# Reading a minibinder interface on a YhcH/YjgK/YiaL family protein

The target, a bacterial YhcH/YjgK/YiaL family protein: MIYDSLVNFCDYLCLHPHFKSVHAFIKENNMAAMAEGKYEVNNQGAFVLISEYNTKEISEGFIECHRKYIDIQILLEGRERIGICNILECKEYPYDPDKDLQKLAGEVSFIKMAPEHFVIFFPRDGHMTQIKCGDFPEKVRKVVFKVPILSLTS

The starting binder, 65 residues long: QPIIVITNPGNAELYRLFLLGYLGGRELTEEEFAAMEKFIRETISPEDREFFLEQFRELKEAQQQ

Co-folded model of the target and the binder:
């Protein structure tokens, strides 16, 4: 998991050949003006999900991880807490290959995510998102880039 | 300050070494450079290999200056 200011995103381009496509999409599009939905980022299987929701109680959240995609999440509006877990200390539930989703159970440590920041969740990074920062739910507008994992020789 | 947590075993060592080198945590040893190159050439698929070799060469050259 990597959390940093969006102005520093270029420091992480060495980690994946398609992070340049994500960076270009961020620079070339007014994402705040885009409708909710799914958009292609490149012709190599990277895409972005734009969604809007109200933040929720910890009791309504769940811990998840992915196996097929790297997540790059950016808040356009609002604030949320992100719970991070050590997957080695979590209970693992069955993986759903259709959703690219595995639920986890365990203890989380929270960080606050603000606009003008990004988080990268690599496969198997356990995370709980959409959790309210204060006493009241907040409206959040979020982008989630999905970047296919690296191909490895078998 | 960035928050960086590496818990995934898989190819996480390659990411860790690139982050150490590019973010200036310390200079990488010759042994670490050799491990990076070996992983890229033997484990990364041919279509992505040249990208990581380029990043590897840039990092190595920057450290020698």
């Amino acid at each position: 998991m990597i959390y940093d200011s969006l102005v520093n995103f270029c420091d992480y381009l060495c980690l994946h050949p398609h992070f340049k496509s994500v960076h270009a999409f961020i620079k070339e599009n007014n994402m705040a003006a885009m409708a909710e939905g799914k958009y292609e980022v490149n012709n190599q299987g990277a895409f972005v999900l734009i969604s809007e929701y109200n933040t929720k109680e910890i009791s309504e959240g769940f811990i998840e991880c992915h196996r097929k995609y790297i997540d790059i999440q950016i808040l356009l509006e609002g604030r949320e807490r992100i719970g991070i877990c050590n997957i080695l200390e979590c209970k693992e539930y069955p993986y759903d290959p259709d959703k690219d989703l595995q639920k986890l159970a365990g203890e989380v440590s929270f960080i606050k995510m603000a606009p003008e920041h990004f988080v990268i969740f690599f496969p198997r990074d356990g995370h709980m998102t959409q959790i309210k920062c204060g006493d009241f739910p907040e409206k959040v507008r979020k982008v989630v880039f999905k970047v296919p994992i690296l191909s490895l020789t078998s | 300050q960035p928050i960086i947590v590496i818990t995934n075993p898989g190819n996480a060592e390659l990411y860790r070494l690139f982050l150490l080198g590019y973010l200036g945590g310390r200079e990488l040893t010759e042994e670490e450079f050799a491990a990076m190159e070996k992983f890229i050439r033997e484990t990364i698929s041919p279509e992505d290999r040249e990208f990581f070799l380029e990043q590897f060469r840039e990092l190595k050259e920057a450290q020698q200056q």

The site has three parts. The target's first strand, M1 to D4, pairs with the binder's strand. A mostly hydrophobic patch running from target Y12 to P17, with F122 and L150 nearby, meets the binder's first and third helices. The target's tail, S151 to T153, hydrogen-bonds to the end of the binder's second helix and the following loop.

Every structure and outcome here comes from computer prediction, not from the bench. Each variant is built on the best design so far and compared with it, and only improvements carry forward.

## 1. I3W and Q55M

Binder I3 pairs its backbone with target Y3 and packs against it, while binder Q55, in the third helix, rests on target C14. Once I3W and Q55M are in the sequence, affinity is predicted to be far lower. The binder can no longer be placed reliably. Tryptophan may be too bulky for the strand pairing, but either replacement could be responsible.

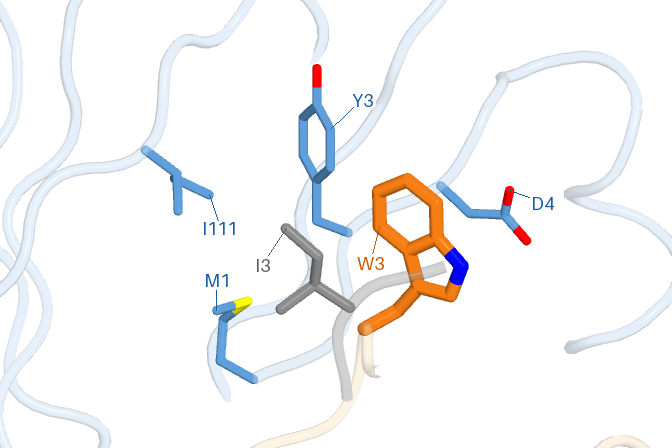
I3W beside target M1, Y3, D4 and I111, with the old side chain gray, the new one orange and target residues blue, as in all the close-ups. Dashes in these pictures mark polar contacts in a single prediction; the text follows the consensus of the predictions, so the two can differ.

## 2. N8W and L19F

Binder N8, in a loop, grazes target R124, and binder L19, in the first helix, packs against target I2, Y12 and L15. Predicted binding after N8W and L19F is reduced, and no dependable pose emerges. Both add aromatic bulk, so crowding is plausible, though their effects cannot be separated.

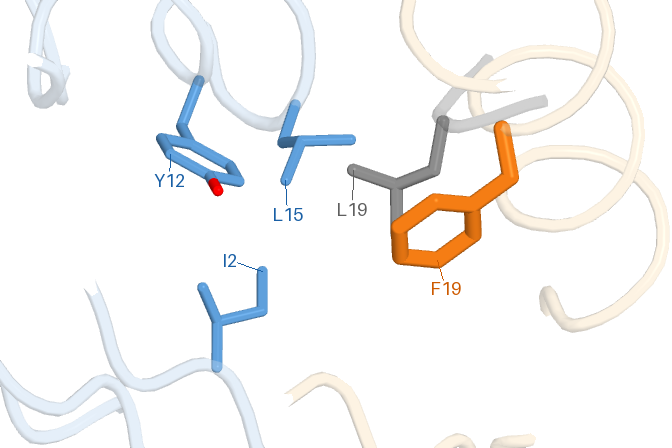
L19F with target I2, Y12 and L15.

## 3. T43E

Binder T43, in the second helix, hydrogen-bonds through its backbone to target T153. Predicted binding with T43E holds. Glutamate keeps the same bonds, which probably explains the tolerance: they do not use the binder's side chain. T43 stays.

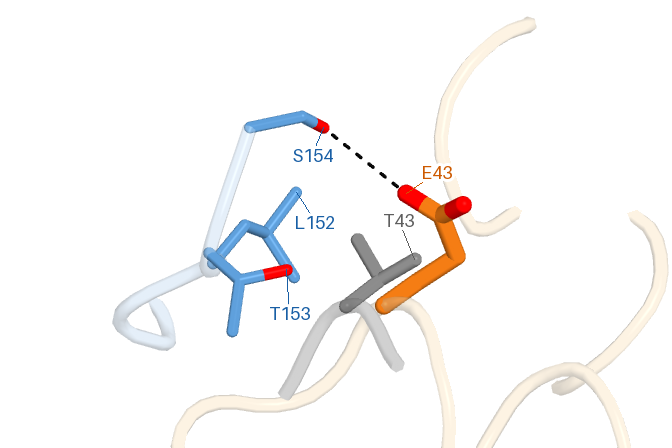
T43E near target L152, T153 and S154.

## 4. Y22F

Binder Y22, in the first helix, lies against target C14. Next to the best design so far, the Y22F variant is predicted to bind about equally well. Phenylalanine still covers that cysteine, suggesting the hydroxyl contributes little. Y22 stays.

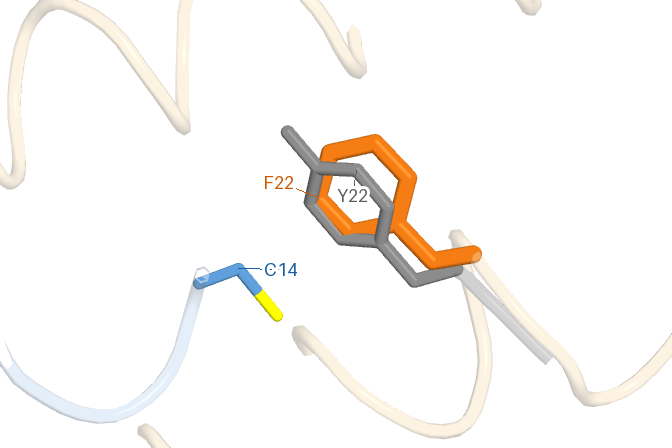
Y22F next to target C14.

## 5. Y15W

Binder Y15, also in the first helix, packs on target L15 and F122. Given Y15W, predicted binding drops, and the binder's position becomes uncertain. Tryptophan is hydrophobic enough for these neighbors, so the likelier problem is the shape of its broader double ring.

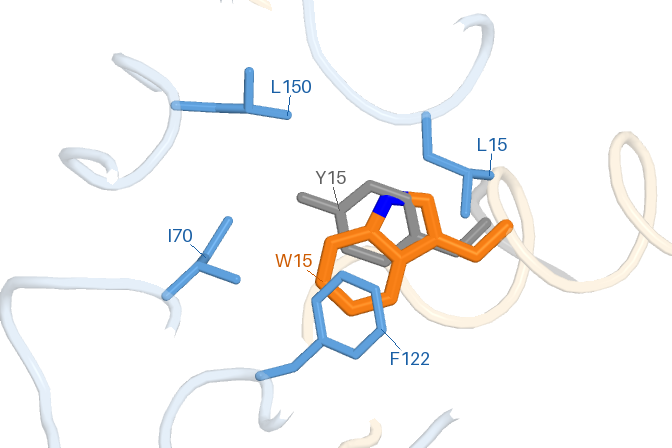
Y15W among target L15, I70, F122 and L150.

## 6. V5F and S45Y

Binder V5 pairs its backbone with target M1. Binder loop residue S45 sits against target S151 and hydrogen-bonds to the backbone there and at target L152. With V5F and S45Y in the sequence, affinity is expected to be lower. No trustworthy pose is found. Either ring could obstruct a close approach between backbones, and tyrosine is unlikely to reproduce serine's short-reach hydrogen bonds.

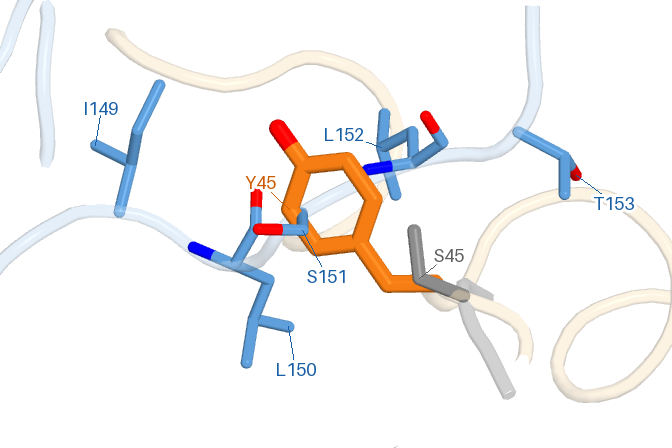
S45Y, laid onto the earlier design's pose, beside target I149 through T153.

## 7. F52W

Binder F52, in the third helix, fits against target L15, P17 and L150. Modelled binding after F52W is sharply reduced, with no convincing placement of the binder. Phenylalanine probably fills this hydrophobic space already, leaving little room for a second ring.

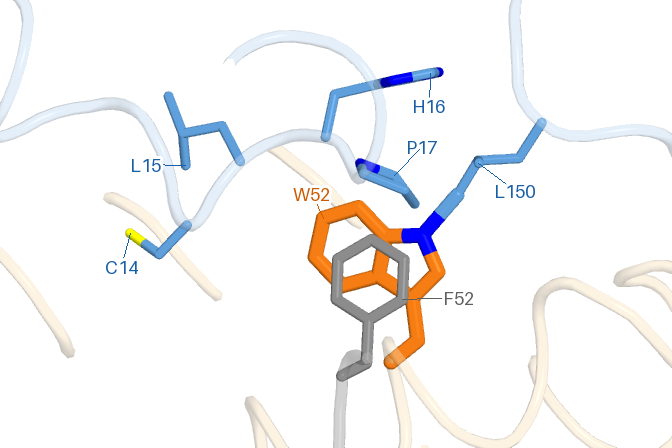
F52W with target C14, L15, H16, P17 and L150.

## 8. L19Y

Here binder L19, which touches target I2, Y12 and L15, is replaced alone. Predicted binding with L19Y worsens, and the complex does not settle into a reliable arrangement. A rigid ring with a polar tip seems a poor match for the greasy space that leucine occupies.

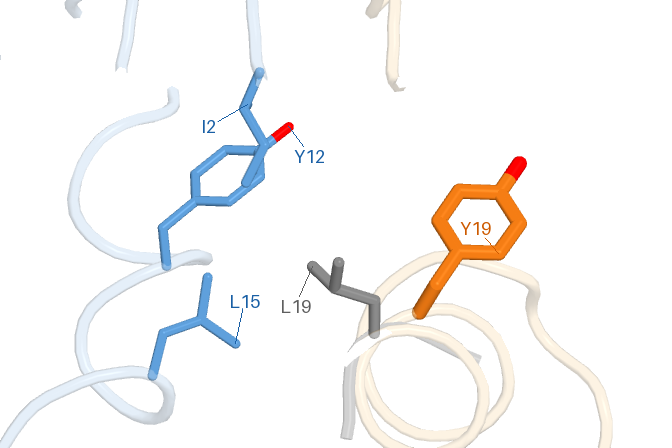
L19Y facing target I2, Y12 and L15.

## 9. L23K

Binder L23, one helical turn beyond L19, packs on target Y12. Compared with the best design so far, the L23K variant is predicted to bind better. Lysine keeps that contact, packs on target D11, and forms salt bridges with target D4 and D11, although binder L19 loses touch with target I2.

Lysine likely suits this border between hydrophobic and acidic surface because its carbon chain can lie on the ring while its positive tip reaches the carboxylates. L23K carries forward.

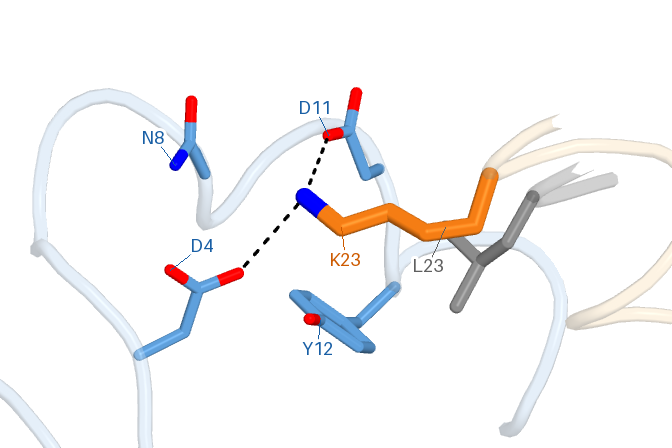
L23K with target D4, N8, D11 and Y12.

## 10. P9T and Q64A

Neither binder P9, in the loop after the strand, nor binder Q64, near the C terminus, has a steady target contact. Given P9T and Q64A, computed binding rises. Binder T9 now packs on target R124, while A64 remains off the interface. The new contact, or a loop freed from proline's constraint, could explain the gain, but neither replacement is tested alone. Both are kept.

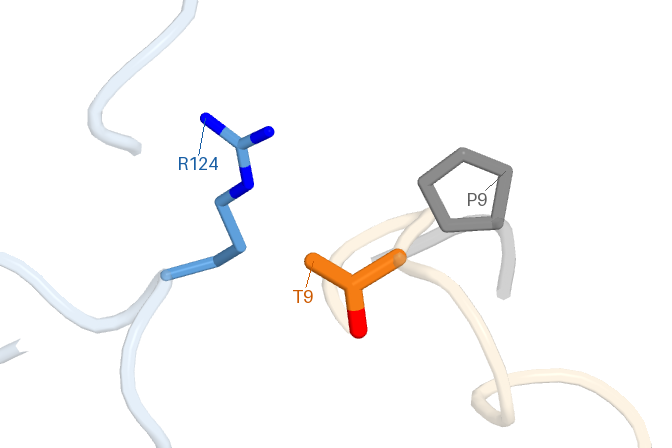
P9T beside target R124.

## 11. I6L

Binder I6, just past the strand, makes no lasting contact with the target. Once I6L is in the sequence, affinity is predicted to be higher. Leucine makes no steady contact either, so the contacts do not explain this result. I6L carries forward.

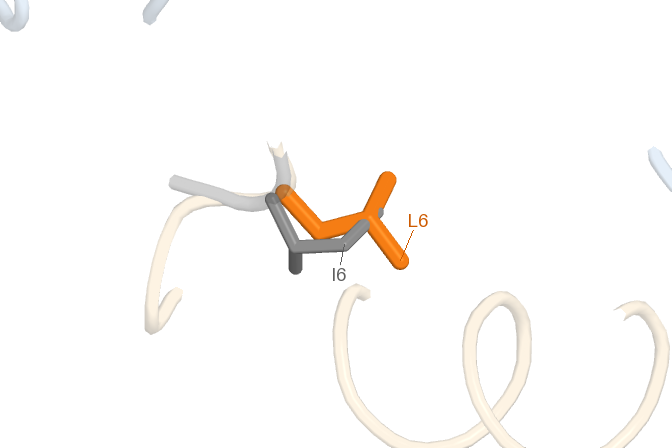
I6L, with no target residue close enough to be drawn.

## 12. Y22L

Binder Y22 still rests on target C14. Predicted binding after Y22L is essentially unchanged. Leucine takes over the contact; elsewhere, binder Y15 gains a hydrogen bond to the backbone of target L15, and binder D48 packs on target L150. Covering the cysteine apparently does not require a ring. Y22 is retained.

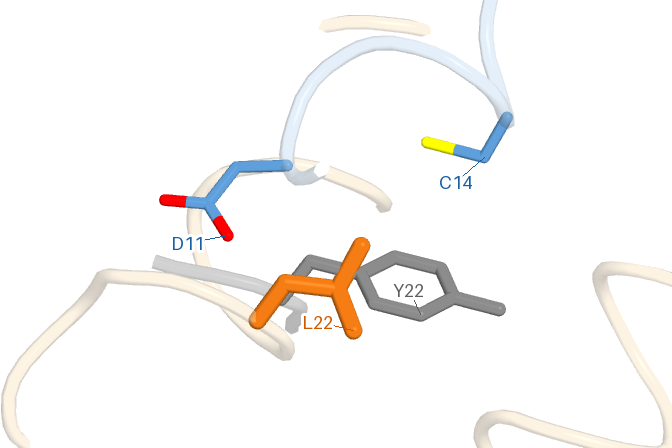
Y22L near target D11 and C14.

## 13. L19Y

In the current design, binder L19 touches target Y12 and L15. Modelled binding with L19Y worsens greatly. Tyrosine keeps the contact with target Y12 but loses target L15, while binder V5 picks up packing on target M1. As in variant 8, the ring probably cannot nestle into the patch the way branched leucine does.

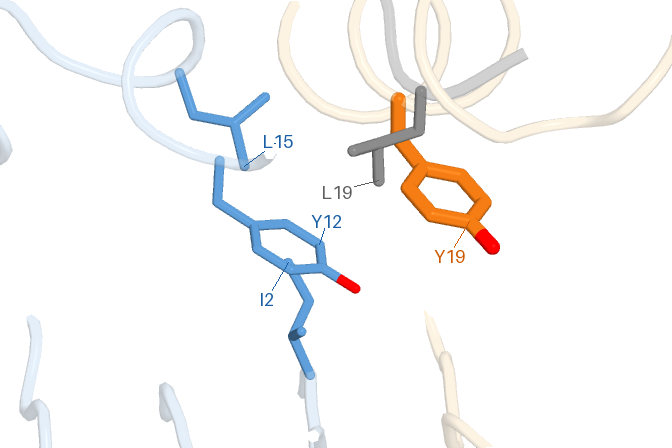
L19Y in the updated binder, with target I2, Y12 and L15.

## 14. V5K, R26V and D48Y

Binder V5 pairs with target M1, binder loop residue R26 has no steady contact, and binder D48, in the third helix, only brushes target P17, L150 and S151. Next to the best design so far, the variant with V5K, R26V and D48Y is predicted to bind better.

Binder K5 keeps the backbone bond, V26 stays clear of the target, and Y48 packs on target P17 and L150. Binder L6 gains target I2, while binder E47 loses a hydrogen bond to target S151 and binder F52 loses target P17. A ring should suit these nonpolar neighbors better than a carboxylate, though the gain belongs to the three replacements together. All carry forward.

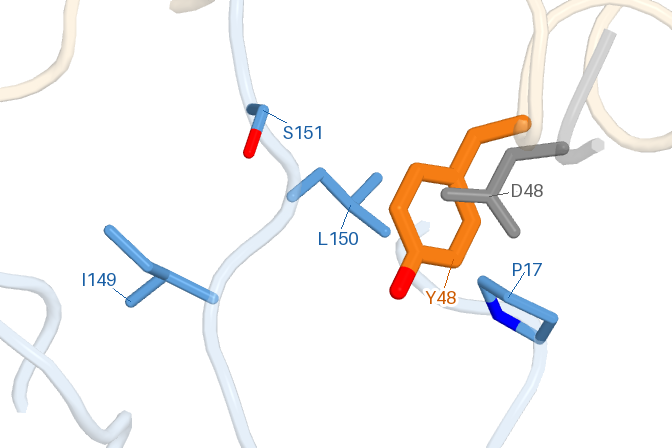
D48Y with target P17, I149, L150 and S151.

## 15. F18L and S45A

Binder F18, in the first helix, packs on target C14, and binder S45 touches and hydrogen-bonds to target S151. Given F18L and S45A, predicted binding rises. Binder L18 reaches both target C14 and L15. Binder A45 now pairs its backbone with target L150 and packs on target L152.

Binder Y15 and I44 also gain target L150, and binder Y48 gains target H16. Packing is lost from binder L6, N8 and Q55 onto target I2, R124 and C14, respectively. The two smaller side chains may let the surfaces settle more snugly around target L150, but their shares are unknown. Both are kept.

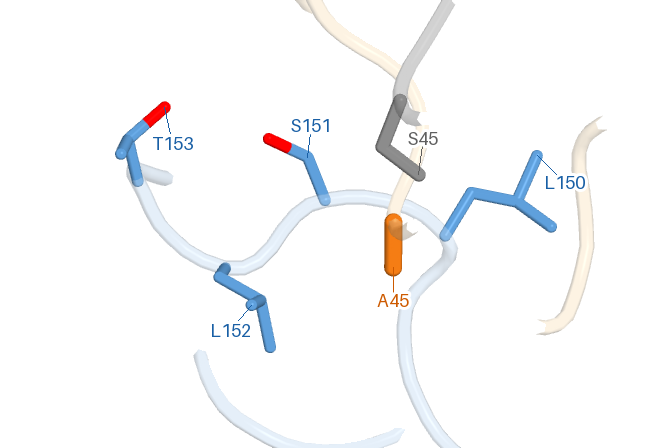
S45A alongside target L150 through T153.

## 16. Y15L and I44V

Binder Y15 now touches target L15, F122 and L150, and binder loop residue I44 also packs on target L150. With Y15L and I44V in the sequence, affinity is expected to be lower.

The new leucine keeps target L15 and F122 but loses L150, which the valine only skims. Binder N11 gains that leucine, and binder N8 loses target I87. Both replacements shorten a side chain, so thinner coverage of target L150 is a likely shared cause.

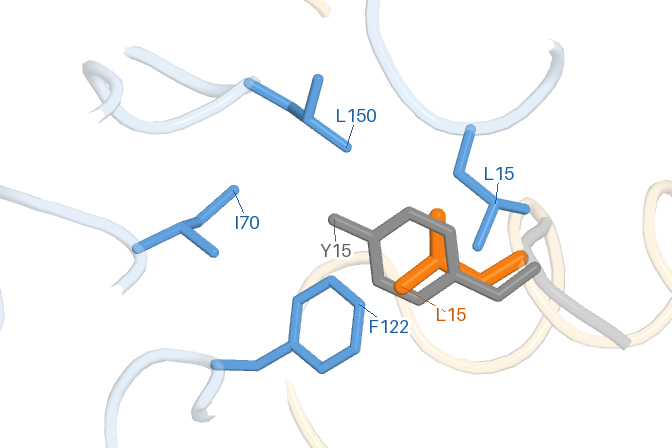
Y15L among target L15, I70, F122 and L150.

## 17. Y22F

Binder Y22 continues to lie on target C14. Computed binding after Y22F is about the same. Phenylalanine preserves the contact, so the hydroxyl again looks dispensable. Y22 stays.

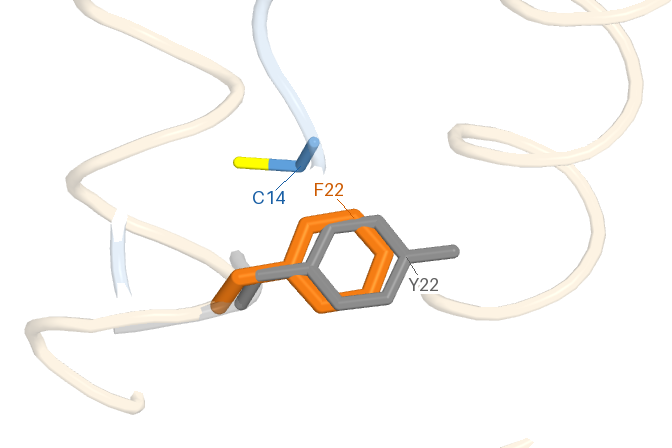
Y22F in the updated binder, beside target C14.

## 18. I3D and I4M

In the binder's strand, I3 packs on target M1 and Y3 and pairs with the latter's backbone, while I4 packs on target I2. Predicted binding with I3D and I4M worsens severely.

Aspartate has no steady contact, and methionine merely grazes target R67 and I149. Binder P2, K5 and N8 also lose their hold on target D4, M1 and I87, respectively. The strand pairing comes apart, plausibly because two strand-favoring isoleucines are gone and a charge replaces hydrophobic packing. Neither replacement can be singled out.

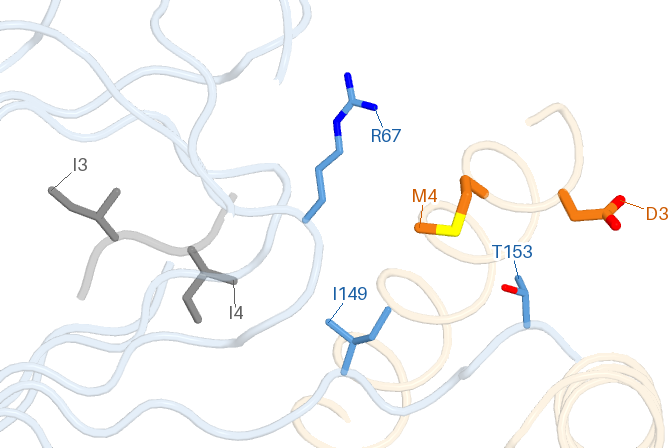
I4M and I3D, with the old binder laid onto the new pose, near target R67, I149 and T153.

## 19. I4F, L18W and A45L

Binder I4 packs on target I2, binder L18 on target C14 and L15, and binder A45 on target L152 while pairing with target L150. Against the best design so far, the variant with I4F, L18W and A45L is predicted to bind far worse. No credible pose remains. Added bulk in all three parts of the site may keep the surfaces apart, though the culprit is unresolved.

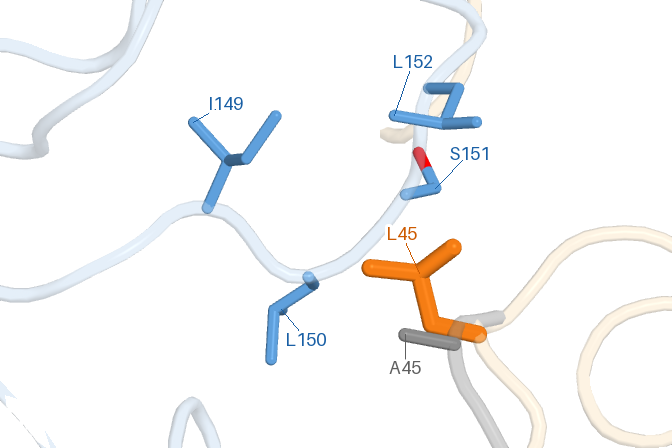
A45L beside target I149 through L152.

## The best design and what this target wants

The best design overall is variant 15: QPIIKLTNTGNAELYRLLLLGYKGGVELTEEEFAAMEKFIRETIAPEYREFFLEQFRELKEAQAQ

It carries V5K, I6L, P9T, F18L, L23K, R26V, S45A, D48Y and Q64A. Its modelled interface is confident, and it is predicted to bind far better than the starting binder.

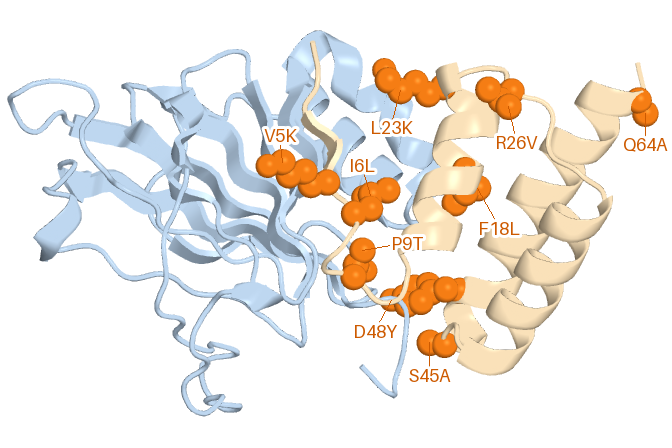
The whole final complex, with the target pale blue, the binder pale orange and side chains that differ from the start as orange spheres.

The predictions favor an intact strand pairing with target M1 to Y3, with isoleucines at binder positions 3 and 4. Position 5 bonds through its backbone and accepts lysine. Just beyond, in the final model, binder L6 packs on target F122, and binder N8 touches target I87 and hydrogen-bonds to target D125.

On the hydrophobic patch, they favor a close fit: binder Y15 over target L15, F122 and L150, leucines at 18 and 19, and binder F51 and F52 around target C14 to P17. Binder position 22 accepts tyrosine, phenylalanine or leucine. At the acidic edge, binder position 23 does better with lysine, which retains its salt bridge to target D11.

Near the target's tail, the favored combination is binder I44, a small residue at 45, and Y48, which covers target H16, P17 and L150 and hydrogen-bonds to target H18. These preferences come from combined replacements, so they are less certain.

The clearest things to avoid are tryptophan at binder positions 15 and 52 and tyrosine at 19. Combinations that disturb the strand's isoleucines, enlarge position 45 or shorten the side chains covering target L150 are also predicted to weaken binding.